A tryptophan stood out on one helix of the target, touched by both helices of the starting binder. It belonged to a long, mostly helical site in which hydrophobic side chains were interspersed with charged ones. The target was a flagellar assembly protein FliH/type III secretion system HrpE domain-containing protein from an unclassified Sphingomonas, possibly one domain of it, and the binder was an 81-residue minibinder.

Target sequence: MPDPRDQECERLRAQLASLEKKLAEVEAAATEAVGIAREEGRSQGLREAEDREAERVSMLGAGIDIAIGDWKKRLEDWDGLAAALAGAALGKIFEPHDDLKERVTRMLARQLREIRRASVVAIHVSRNDFSDGDALDLLGRRLCADGASLAIEVDPELEAGASRIACRLEQIDLDARAHWSKILRLLDEMASGVDAT

Starting binder sequence: DPEELLELVIIAFVIVIILVYEDAFQMIREIRELAGDGPDDEKNEVVKKKEKQVLDIAREPLGRLGKVLKEILEFYHDYYG

Folding the sequences together gives this model.
């Protein structure tokens, strides 16, 4: 017959084995839970660090934008200064002089220095600039150094300030107003801040 | 003397153009100082973008100044050269 103490020992061993199995299961679950928590903490820490860095870069960009804005305001002073300088100085050269005759004469003289005089067939000038024979005679004397004859003709279709040097194979068109008109347009663009194409 | 006045205007325009270039490059140096050194790719992309913006902003007044100077030089050549 089994000893009652032997049956109780067998029950206690079964309880110990069951408790050991449960302990192993709890230890395995705890190990797994710690591993998951460590990975979640690592991932959250990386995300938080990335968010802080993005915020710092955004604040840097905003600070740079303020500095660029202040600089751009100072840069606009340069445009205004350049426009005022050019307007005041070049206006003294171009605007008080309604005498396009002198400008046409100088442009013709300069251009003729670069051309072989034997190639020149005729010079055409505007009636508005050279309205009488005295003006044409004076022009002829100013363009001809040694009294050589140049054919100077008035072309009624030429506008004031316009002239032409007709050569055997080509012609050269000159416009004494072209540079000032273009400068005025460009200065107006500078004052408005709009770039013309 | 109109020729001397025109030459002074030419010199003044050249000086202004140089000063605008120098001012733009100084702005770029200031951006780099604000950002500091480092291998941060996101920061460096922002800095490069802002540097390009400075050059684009400066290009407009430089273009206008350059067009005026070109026309003045062409008149000087045609009239006095």
């Amino acid at each position: 017959m089994p000893d009652p103490r032997d049956q109780e020992c067998e029950r206690l061993r079964a309880q110990l084995a069951s408790l050991e199995k449960k302990l192993a299961e709890v230890e395995a679950a705890a190990t797994e839970a710690v591993g998951i928590a460590r990975e979640e903490g690592r991932s959250q820490g990386l995300r938080e660090a990335e968010d802080r860095e993005a915020e710092r870069v955004s604040m840097l960009g905003a600070g740079i934008d303020i500095a660029i804005g202040d600089w751009k305001k100072r840069l606009e002073d340069w445009d205004g200064l350049a426009a005022a300088l050019a307007g005041a100085a070049l206006g003294k050269i171009f605007e008080p002089h309604d005498d396009l005759k002198e400008r046409v004469t100088r442009m013709l003289a300069r251009q003729l220095r670069e051309i072989r005089r034997a190639s020149v067939v005729a010079i055409h000038v505007s009636r508005n600039d050279f309205s009488d024979g005295d003006a044409l005679d004076l022009l002829g004397r100013r363009l001809c150094a040694d009294g050589a004859s140049l054919a100077i003709e008035v072309d009624p279709e030429l506008e004031a300030g316009a002239s032409r040097i007709a050569c055997r194979l080509e012609q050269i068109d000159l416009d004494a107003r072209a540079h000032w008109s273009k400068i005025l347009r460009l200065l107006d663009e500078m004052a408005s801040g709009v770039d013309a194409t | 003397d109109p020729e001397e006045l025109l030459e002074l205007v030419i010199i003044a325009f050249v000086i202004v153009i140089i000063l605008v270039y120098e001012d733009a490059f100084q702005m770029i140096r200031e951006i780099r100082e604000l950002a500091g050194d480092g291998p941060d790719d996101e920061k460096n992309e922002v800095v490069k973008k802002k540097e390009k913006q400075v050059l684009d902003i400066a290009r407009e007044p430089l273009g206008r100044l350059g067009k005026v100077l070109k026309e003045i030089l062409e008149f000087y050549h045609d009239y006095y050269g």

Every structure and outcome described here was computed, and none came from a binding measurement. Each mutant was made from and compared with the template, the best design up to that point. The tryptophan was target Trp71.

## Mutant 1: V46L, P61K, D78M

All three changes lay in the binder's second helix. Val46 rested on target Val57 and Pro61 on target Leu75, while Asp78 hydrogen-bonded to target His179 and, through the backbone, to target Arg110.

The mutant was superior by the score and became the template. Leu46 reached target Leu60 and Gly61 as well as Val57. Lys61 kept the leucine contact and formed a salt bridge with target Asp79, which binder Arg64 gave up. Met78 traded the hydrogen bonds for packing against target Met107. Added hydrophobic contact and removal of a mid-helix proline may both have helped, but no change was isolated.

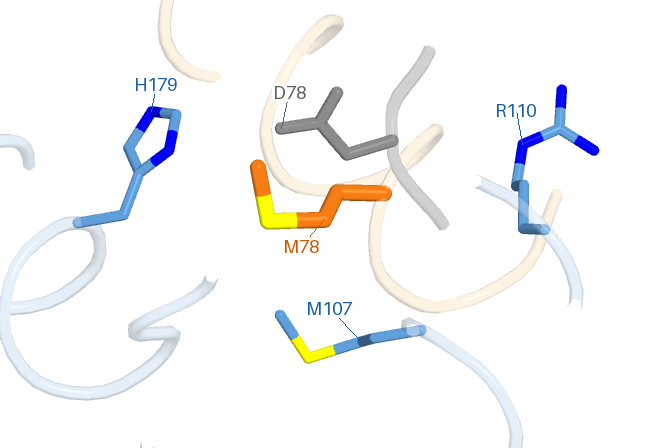
D78M, with the old side chain in gray, the new one in orange, and target Met107, Arg110 and His179 in blue. The close-ups each come from a single predicted structure, whose polar contacts are dashed; the text counts only contacts that most of the models share.

## Mutant 2: K67Y, Y79V

In the template, binder Lys67 had no lasting partner on the target. Binder Tyr79 lay against target Phe94 and Arg103 and hydrogen-bonded to the arginine.

By the score this pair was superior, and both changes were carried forward. Tyr67 packed against target Leu186 and hydrogen-bonded to target Lys182, while Val79 retained the contact with target Phe94. A ring tipped with a hydroxyl plausibly suited a leucine beside a lysine, although the valine may also have contributed.

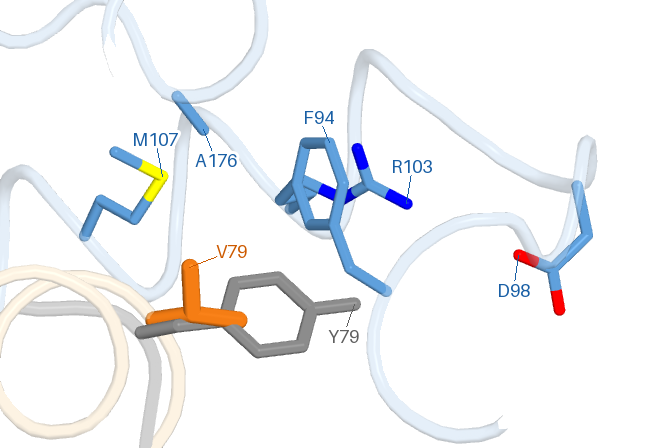
Y79V with target Phe94, Arg103 and Met107.

## Mutant 3: K43S, L46A

Two side chains near the start of the second helix were shortened. Lys43 had touched target Leu60, and Leu46 had covered target Val57, Leu60 and Gly61.

The result was about level with the template, which stayed in place. Ser43 only grazed target Glu53 and Val57, and Ala46 only grazed the valine. Since the lost packing had little net effect, this end of the interface probably contributed little.

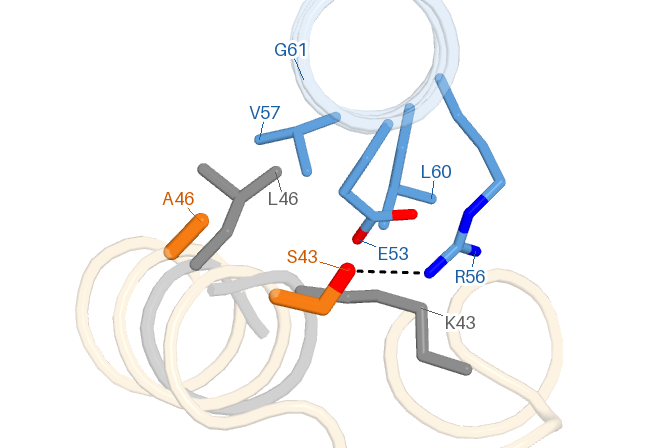
L46A and K43S with target Glu53, Val57, Leu60 and Gly61.

## Mutant 4: P2N, K43I, K50N

Binder Pro2, at the start of the first helix, touched target Ile93, and Lys43 touched target Leu60. Binder Lys50 lay across target Ile64 and Ile68 and formed a salt bridge with target Asp65.

This combination proved superior by the score and became the new template. All three new residues kept their predecessors' packing partners, and binder Leu46 gained target Ile64. The salt bridge at position 50 disappeared, as did one between binder Arg64 and target Asp195. Those bridges seemed dispensable, but the contacts did not clearly explain the gain.

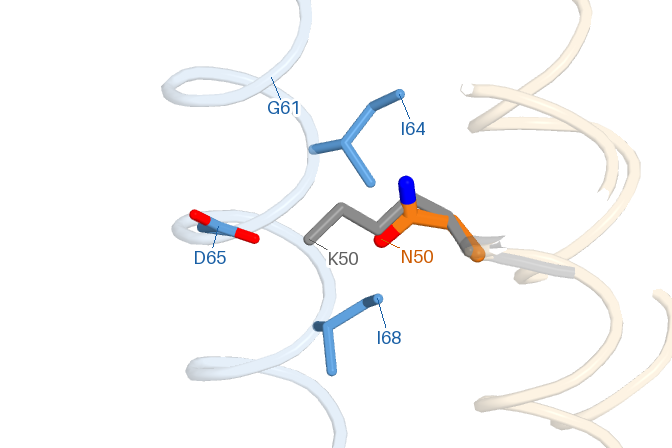
K50N with target Ile64, Asp65 and Ile68.

## Mutant 5: F13Q, A35L, A58P

In the first helix, Phe13 sat against target Ala82 and Met190, and Ala35 against target Leu60. In the second, Ala58 touched target Trp71.

The mutant was far inferior by the score and was discarded. Leu35 added target Ile64, but Gln13 and Pro58 made only glancing contacts, and binder Asp23 lost its salt bridge with target Arg74. Likely causes were a polar amide facing a nonpolar patch and a proline interrupting the helix's backbone hydrogen bonds, in unknown shares.

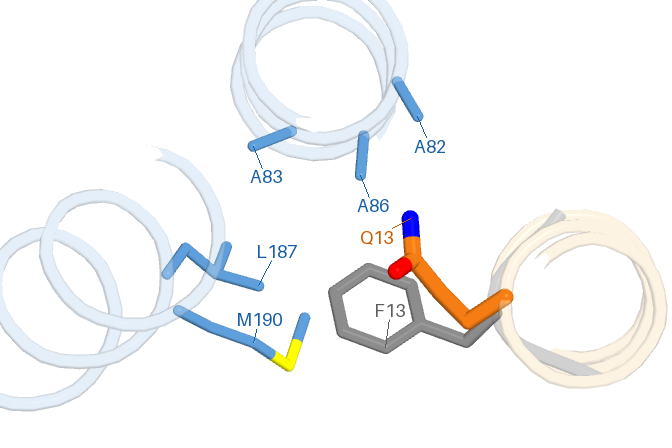
F13Q with target Ala82, Ala86 and Met190.

## Mutant 6: F13L, L19H, L65V

Binder Phe13, which spanned target Ala82 and Met190, now became aliphatic. Binder Leu19 had rested on target Trp78, and Leu65 had only brushed target Asp79 and Met190.

These changes were inferior by the score. Leu13 held target Met190 but not Ala82, His19 still met target Trp78, and Val65 remained marginal. Binder Asp23 lost its hydrogen bond to target Trp71 and its packing with target Trp78. Leucine may have been too small to replace the ring, though the more polar histidine could also have been costly.

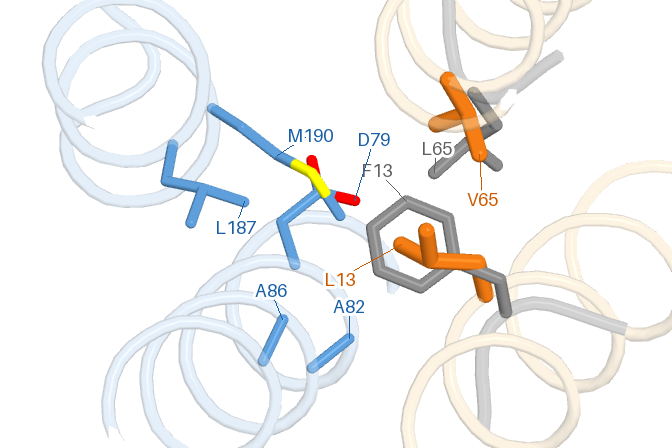
F13L and L65V with target Asp79, Ala82 and Met190.

## Mutant 7: F13N, Y76K, G81A

Two aromatic binder residues were replaced: Phe13, against target Ala82 and Met190, and Tyr76, against target Ile93. The binder's terminal Gly81 had scarcely reached target Arg110.

The score placed this mutant as inferior to the template. Ala81 packed against the arginine, but Asn13 only skimmed target Ala82 and Leu187, and Lys76 found no stable partner. Exchanging two rings for polar groups probably left hydrophobic target surface poorly covered.

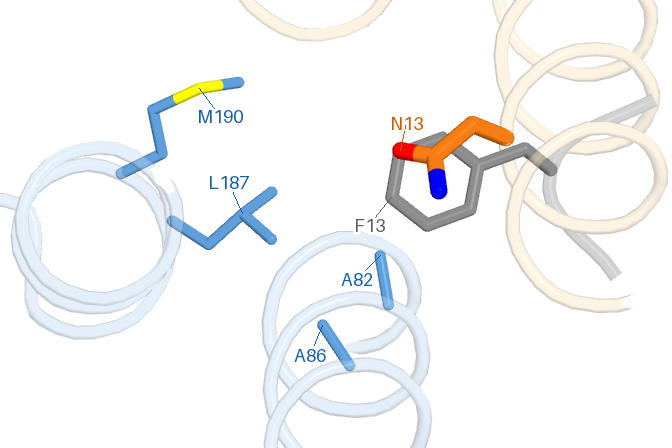
F13N with target Ala82, Leu187 and Met190.

## Mutant 8: N2P, E42S, F75L

Binder Asn2 touched target Ile93, and Glu42 touched target Val57. Binder Phe75 sat among target Phe94, Ala176, His179, Trp180 and Ile183.

The outcome was inferior by the score. Pro2 and Ser42 made only faint contact, whereas Leu75 kept all five neighbors. A leucine may have touched the same walls while filling the pocket less completely, but the other two changes could also account for the loss.

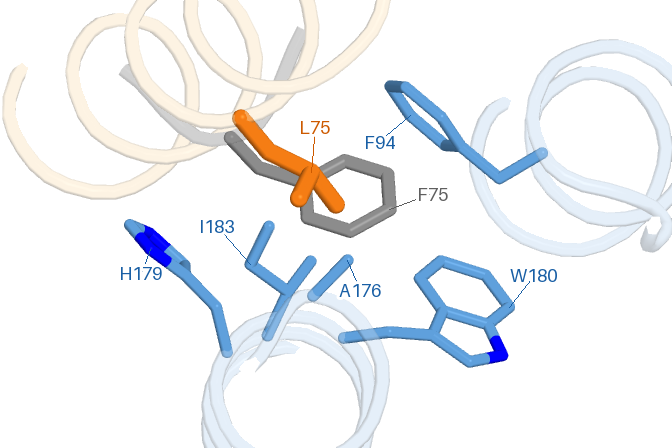
F75L with target Phe94, Ala176, His179, Trp180 and Ile183.

## Mutant 9: I72M, M78Y

Late in the second helix, Ile72 packed against target Leu90 and Ile183. Binder Met78 lay among target Met107, Leu174, Ala176 and His179.

By the score, the pair was inferior. Met72 kept both partners, and Tyr78 lost target Ala176 but hydrogen-bonded to the backbone of target Asp173 and Asp175. Meanwhile binder Asp23, Tyr67 and Glu71 lost hydrogen bonds to target Trp71, Lys182 and His179, respectively. Accommodating the new side chains may have shifted the binder, so that new bonds came at the expense of existing ones.

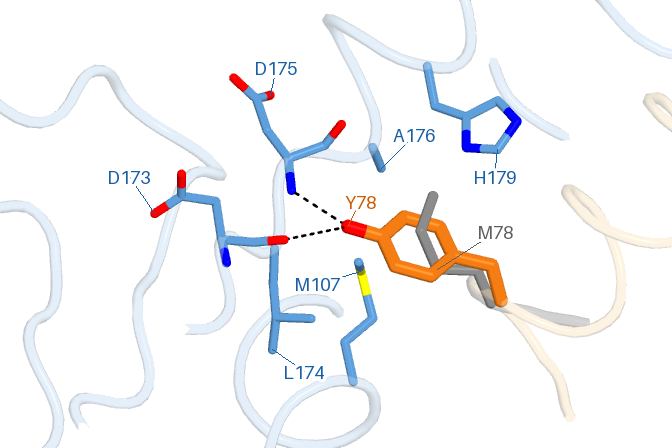
M78Y with target Met107, Asp173, Asp175 and His179.

## Mutant 10: L6I, F13H, L65W

Binder Leu6 made slight contact with target Ile93, as did Leu65 with target Asp79 and Met190. Binder Phe13 packed against target Ala82 and Met190.

This mutant came out inferior by the score. Trp65 spread over target Asp79, Ala82, Ala83, Leu187 and Met190 and hydrogen-bonded to the aspartate. Ile6 stayed peripheral, and His13 merely grazed target Ala86. The tryptophan reached the phenylalanine's former partners, yet apparently either failed to compensate or carried a cost of its own.

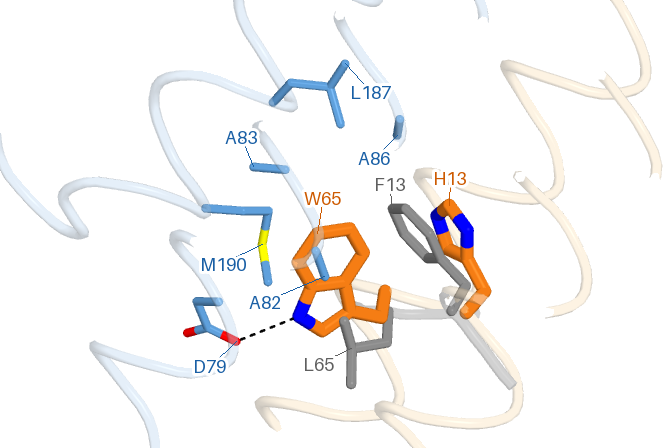
L65W and F13H with target Asp79, Ala82, Ala86 and Met190.

## Mutant 11: L5R, I43V, Y76S

Binder Leu5 covered target Ala89 and Ile93, and Tyr76 met the same isoleucine from the other helix. Binder Ile43 rested on target Leu60.

Together the changes were inferior by the score. Val43 kept its contact, but Arg5 hardly reached target Ala89, and Ser76 had no consistent partner. The likeliest explanation was the loss of nonpolar cover around target Ile93.

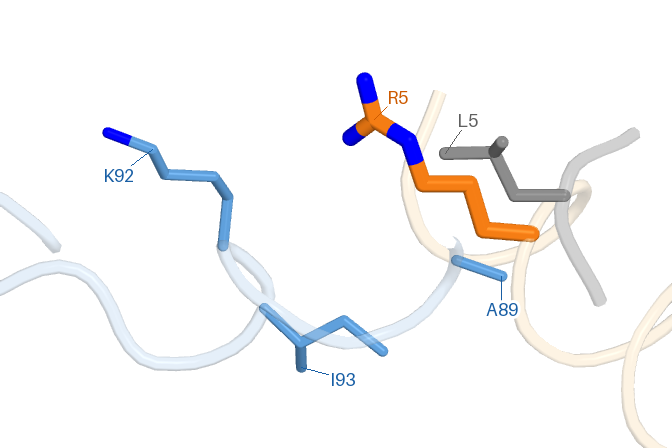
L5R with target Ala89, Lys92 and Ile93.

## Mutant 12: L8W, E71I, H77W

Binder Leu8 lightly touched target Leu85, and His77 hydrogen-bonded to target Glu114. Binder Glu71 hydrogen-bonded to target His179, formed a salt bridge with target Lys182, and packed against that lysine and target Leu186.

The mutant was inferior by the score, and by a wide margin. Ile71 kept only the leucine contact. Trp77 exchanged target Glu114 for packing and a backbone hydrogen bond with target Arg110, and Trp8 did not settle on the target. Losing the glutamate's polar network was a plausible cause, although two bulky tryptophans arrived at the same time.

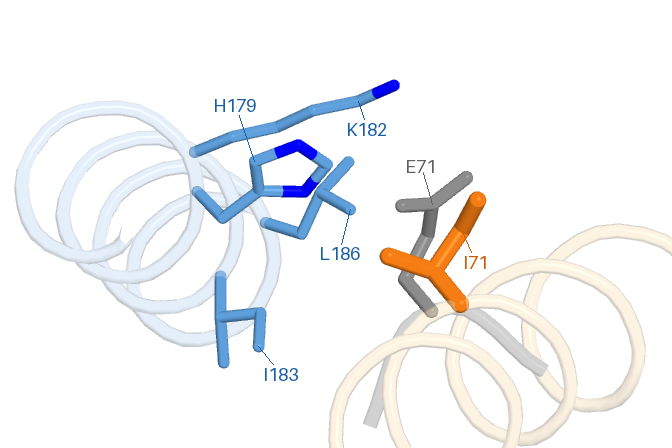
E71I with target His179, Lys182 and Leu186.

## Mutant 13: N2S, N50S

Two binder asparagines became serines. Asn2 had touched target Ile93, and Asn50 target Ile64 and Ile68.

The score was essentially unchanged, and the template was retained. Ser2 still met target Ile93, while Ser50 kept only target Ile64. Both positions appeared to tolerate either small polar side chain.

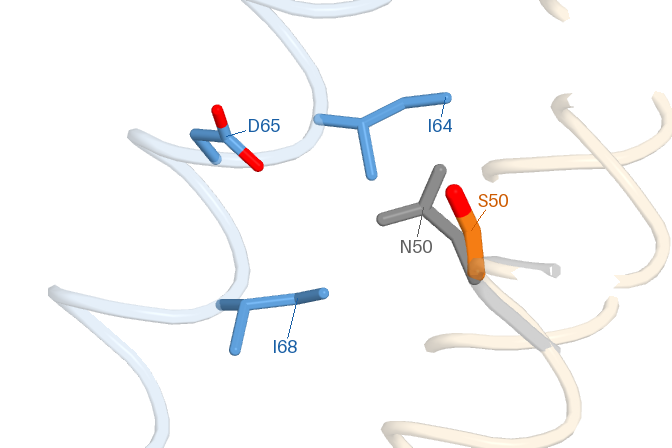
N50S with target Ile64, Asp65 and Ile68.

## Mutant 14: L8I, V54G

Binder Leu8 was at the edge of target Leu85. Val54, within the second helix, packed against target Ile68 and Trp71.

This pair was inferior by the score. Ile8 made firmer contact with the leucine, but Gly54 lost target Ile68 and scarcely met the tryptophan. Glycine offers no side chain for packing and favors helices poorly, so it was the more probable cause.

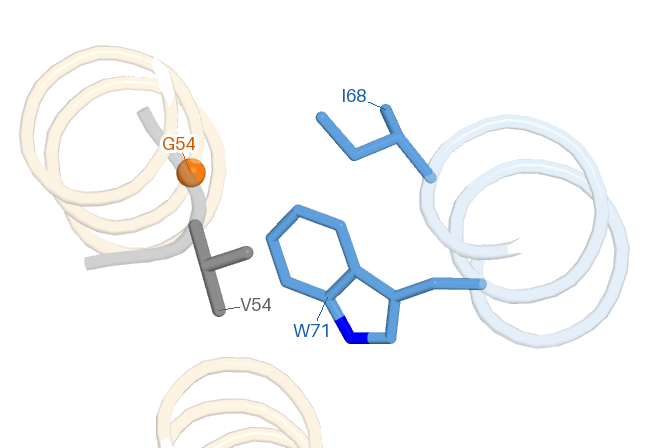
V54G with target Ile68 and Trp71.

## Mutant 15: N50Y, I57P, E71A

Along the second helix, Asn50 touched target Ile64 and Ile68, and Ile57 touched target Trp71 and Lys72. Binder Glu71 engaged target His179, Lys182 and Leu186.

Relative to the template, the mutant was inferior by the score. Tyr50 added target Ala67, but Pro57 and Ala71 made only slight contacts. A proline within the helix and the missing carboxylate were both likely liabilities, and their effects could not be separated.

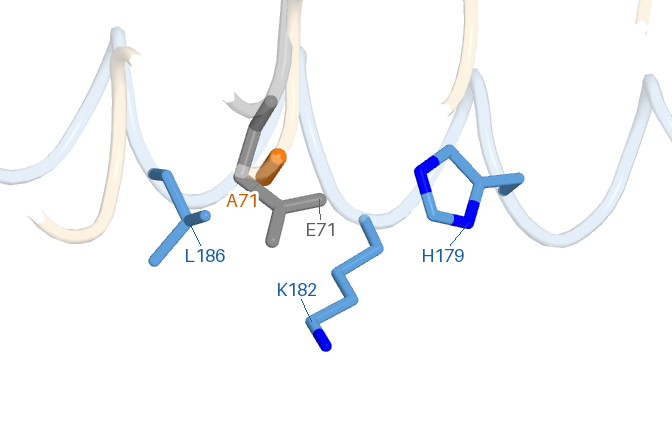
E71A with target His179, Lys182 and Leu186.

## Mutant 16: L8I, K61Y, G81S

Binder Lys61 packed against target Leu75 and Asp79 and formed salt bridges with target Asp79 and Asp195. Binder Leu8 and Gly81 just brushed target Leu85 and Arg110, respectively.

The result was inferior by the score. Ile8 again packed against target Leu85, and Ser81 remained marginal. Tyr61 preserved the packing but lost both salt bridges, although binder Arg64 picked up one with target Asp79. This suggested that the acidic patch favored a positive charge at position 61.

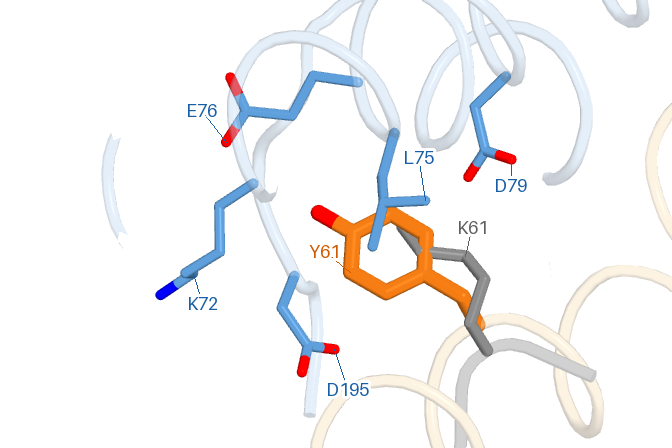
K61Y with target Leu75, Asp79 and Asp195.

## The resulting design

Mutant 4 was the best design overall, carrying P2N, K43I, V46L, K50N, P61K, K67Y, D78M and Y79V. It was far superior to the starting binder by the score, and its interface was predicted with confidence.

Final binder sequence: DNEELLELVIIAFVIVIILVYEDAFQMIREIRELAGDGPDDEINELVKKNEKQVLDIAREKLGRLGYVLKEILEFYHMVYG

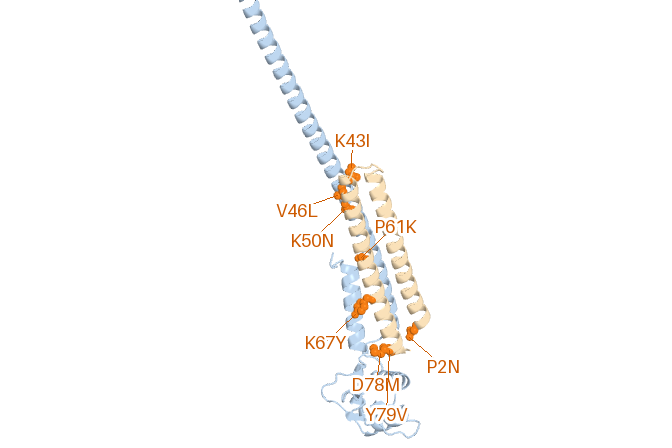
The final complex, with the target in pale blue, the binder in pale orange, and the side chains that differ from the start as orange spheres.

## What the predictions favored

Because every mutant combined changes, the preferences at single positions remained inferences. The predictions favored two unbroken helices with a long hydrophobic face. On the binder, this meant phenylalanine at 13 against target Ala82 and Met190, phenylalanine at 75 in the pocket by target Phe94 and Trp180, and a flexible methionine at 78 beside target Met107. It also meant nonpolar side chains at 54, 57 and 58 around target Trp71, and leucine at 5 and tyrosine at 76 over target Ile93.

Polar groups were favored where the target offered partners: lysine at 61 for target Asp79 and Asp195, glutamate at 71 for target His179 and Lys182, and tyrosine at 67 for target Lys182 and Leu186. Binder positions 2, 43, 46 and 50 accepted smaller residues with little predicted effect. The predictions disfavored mutants that put proline or glycine in the middle of the second helix, replaced Phe13 with smaller or polar residues, gave up the nonpolar cover at 5 and 76, or removed the charge at 61 or 71, even when they gained contacts elsewhere.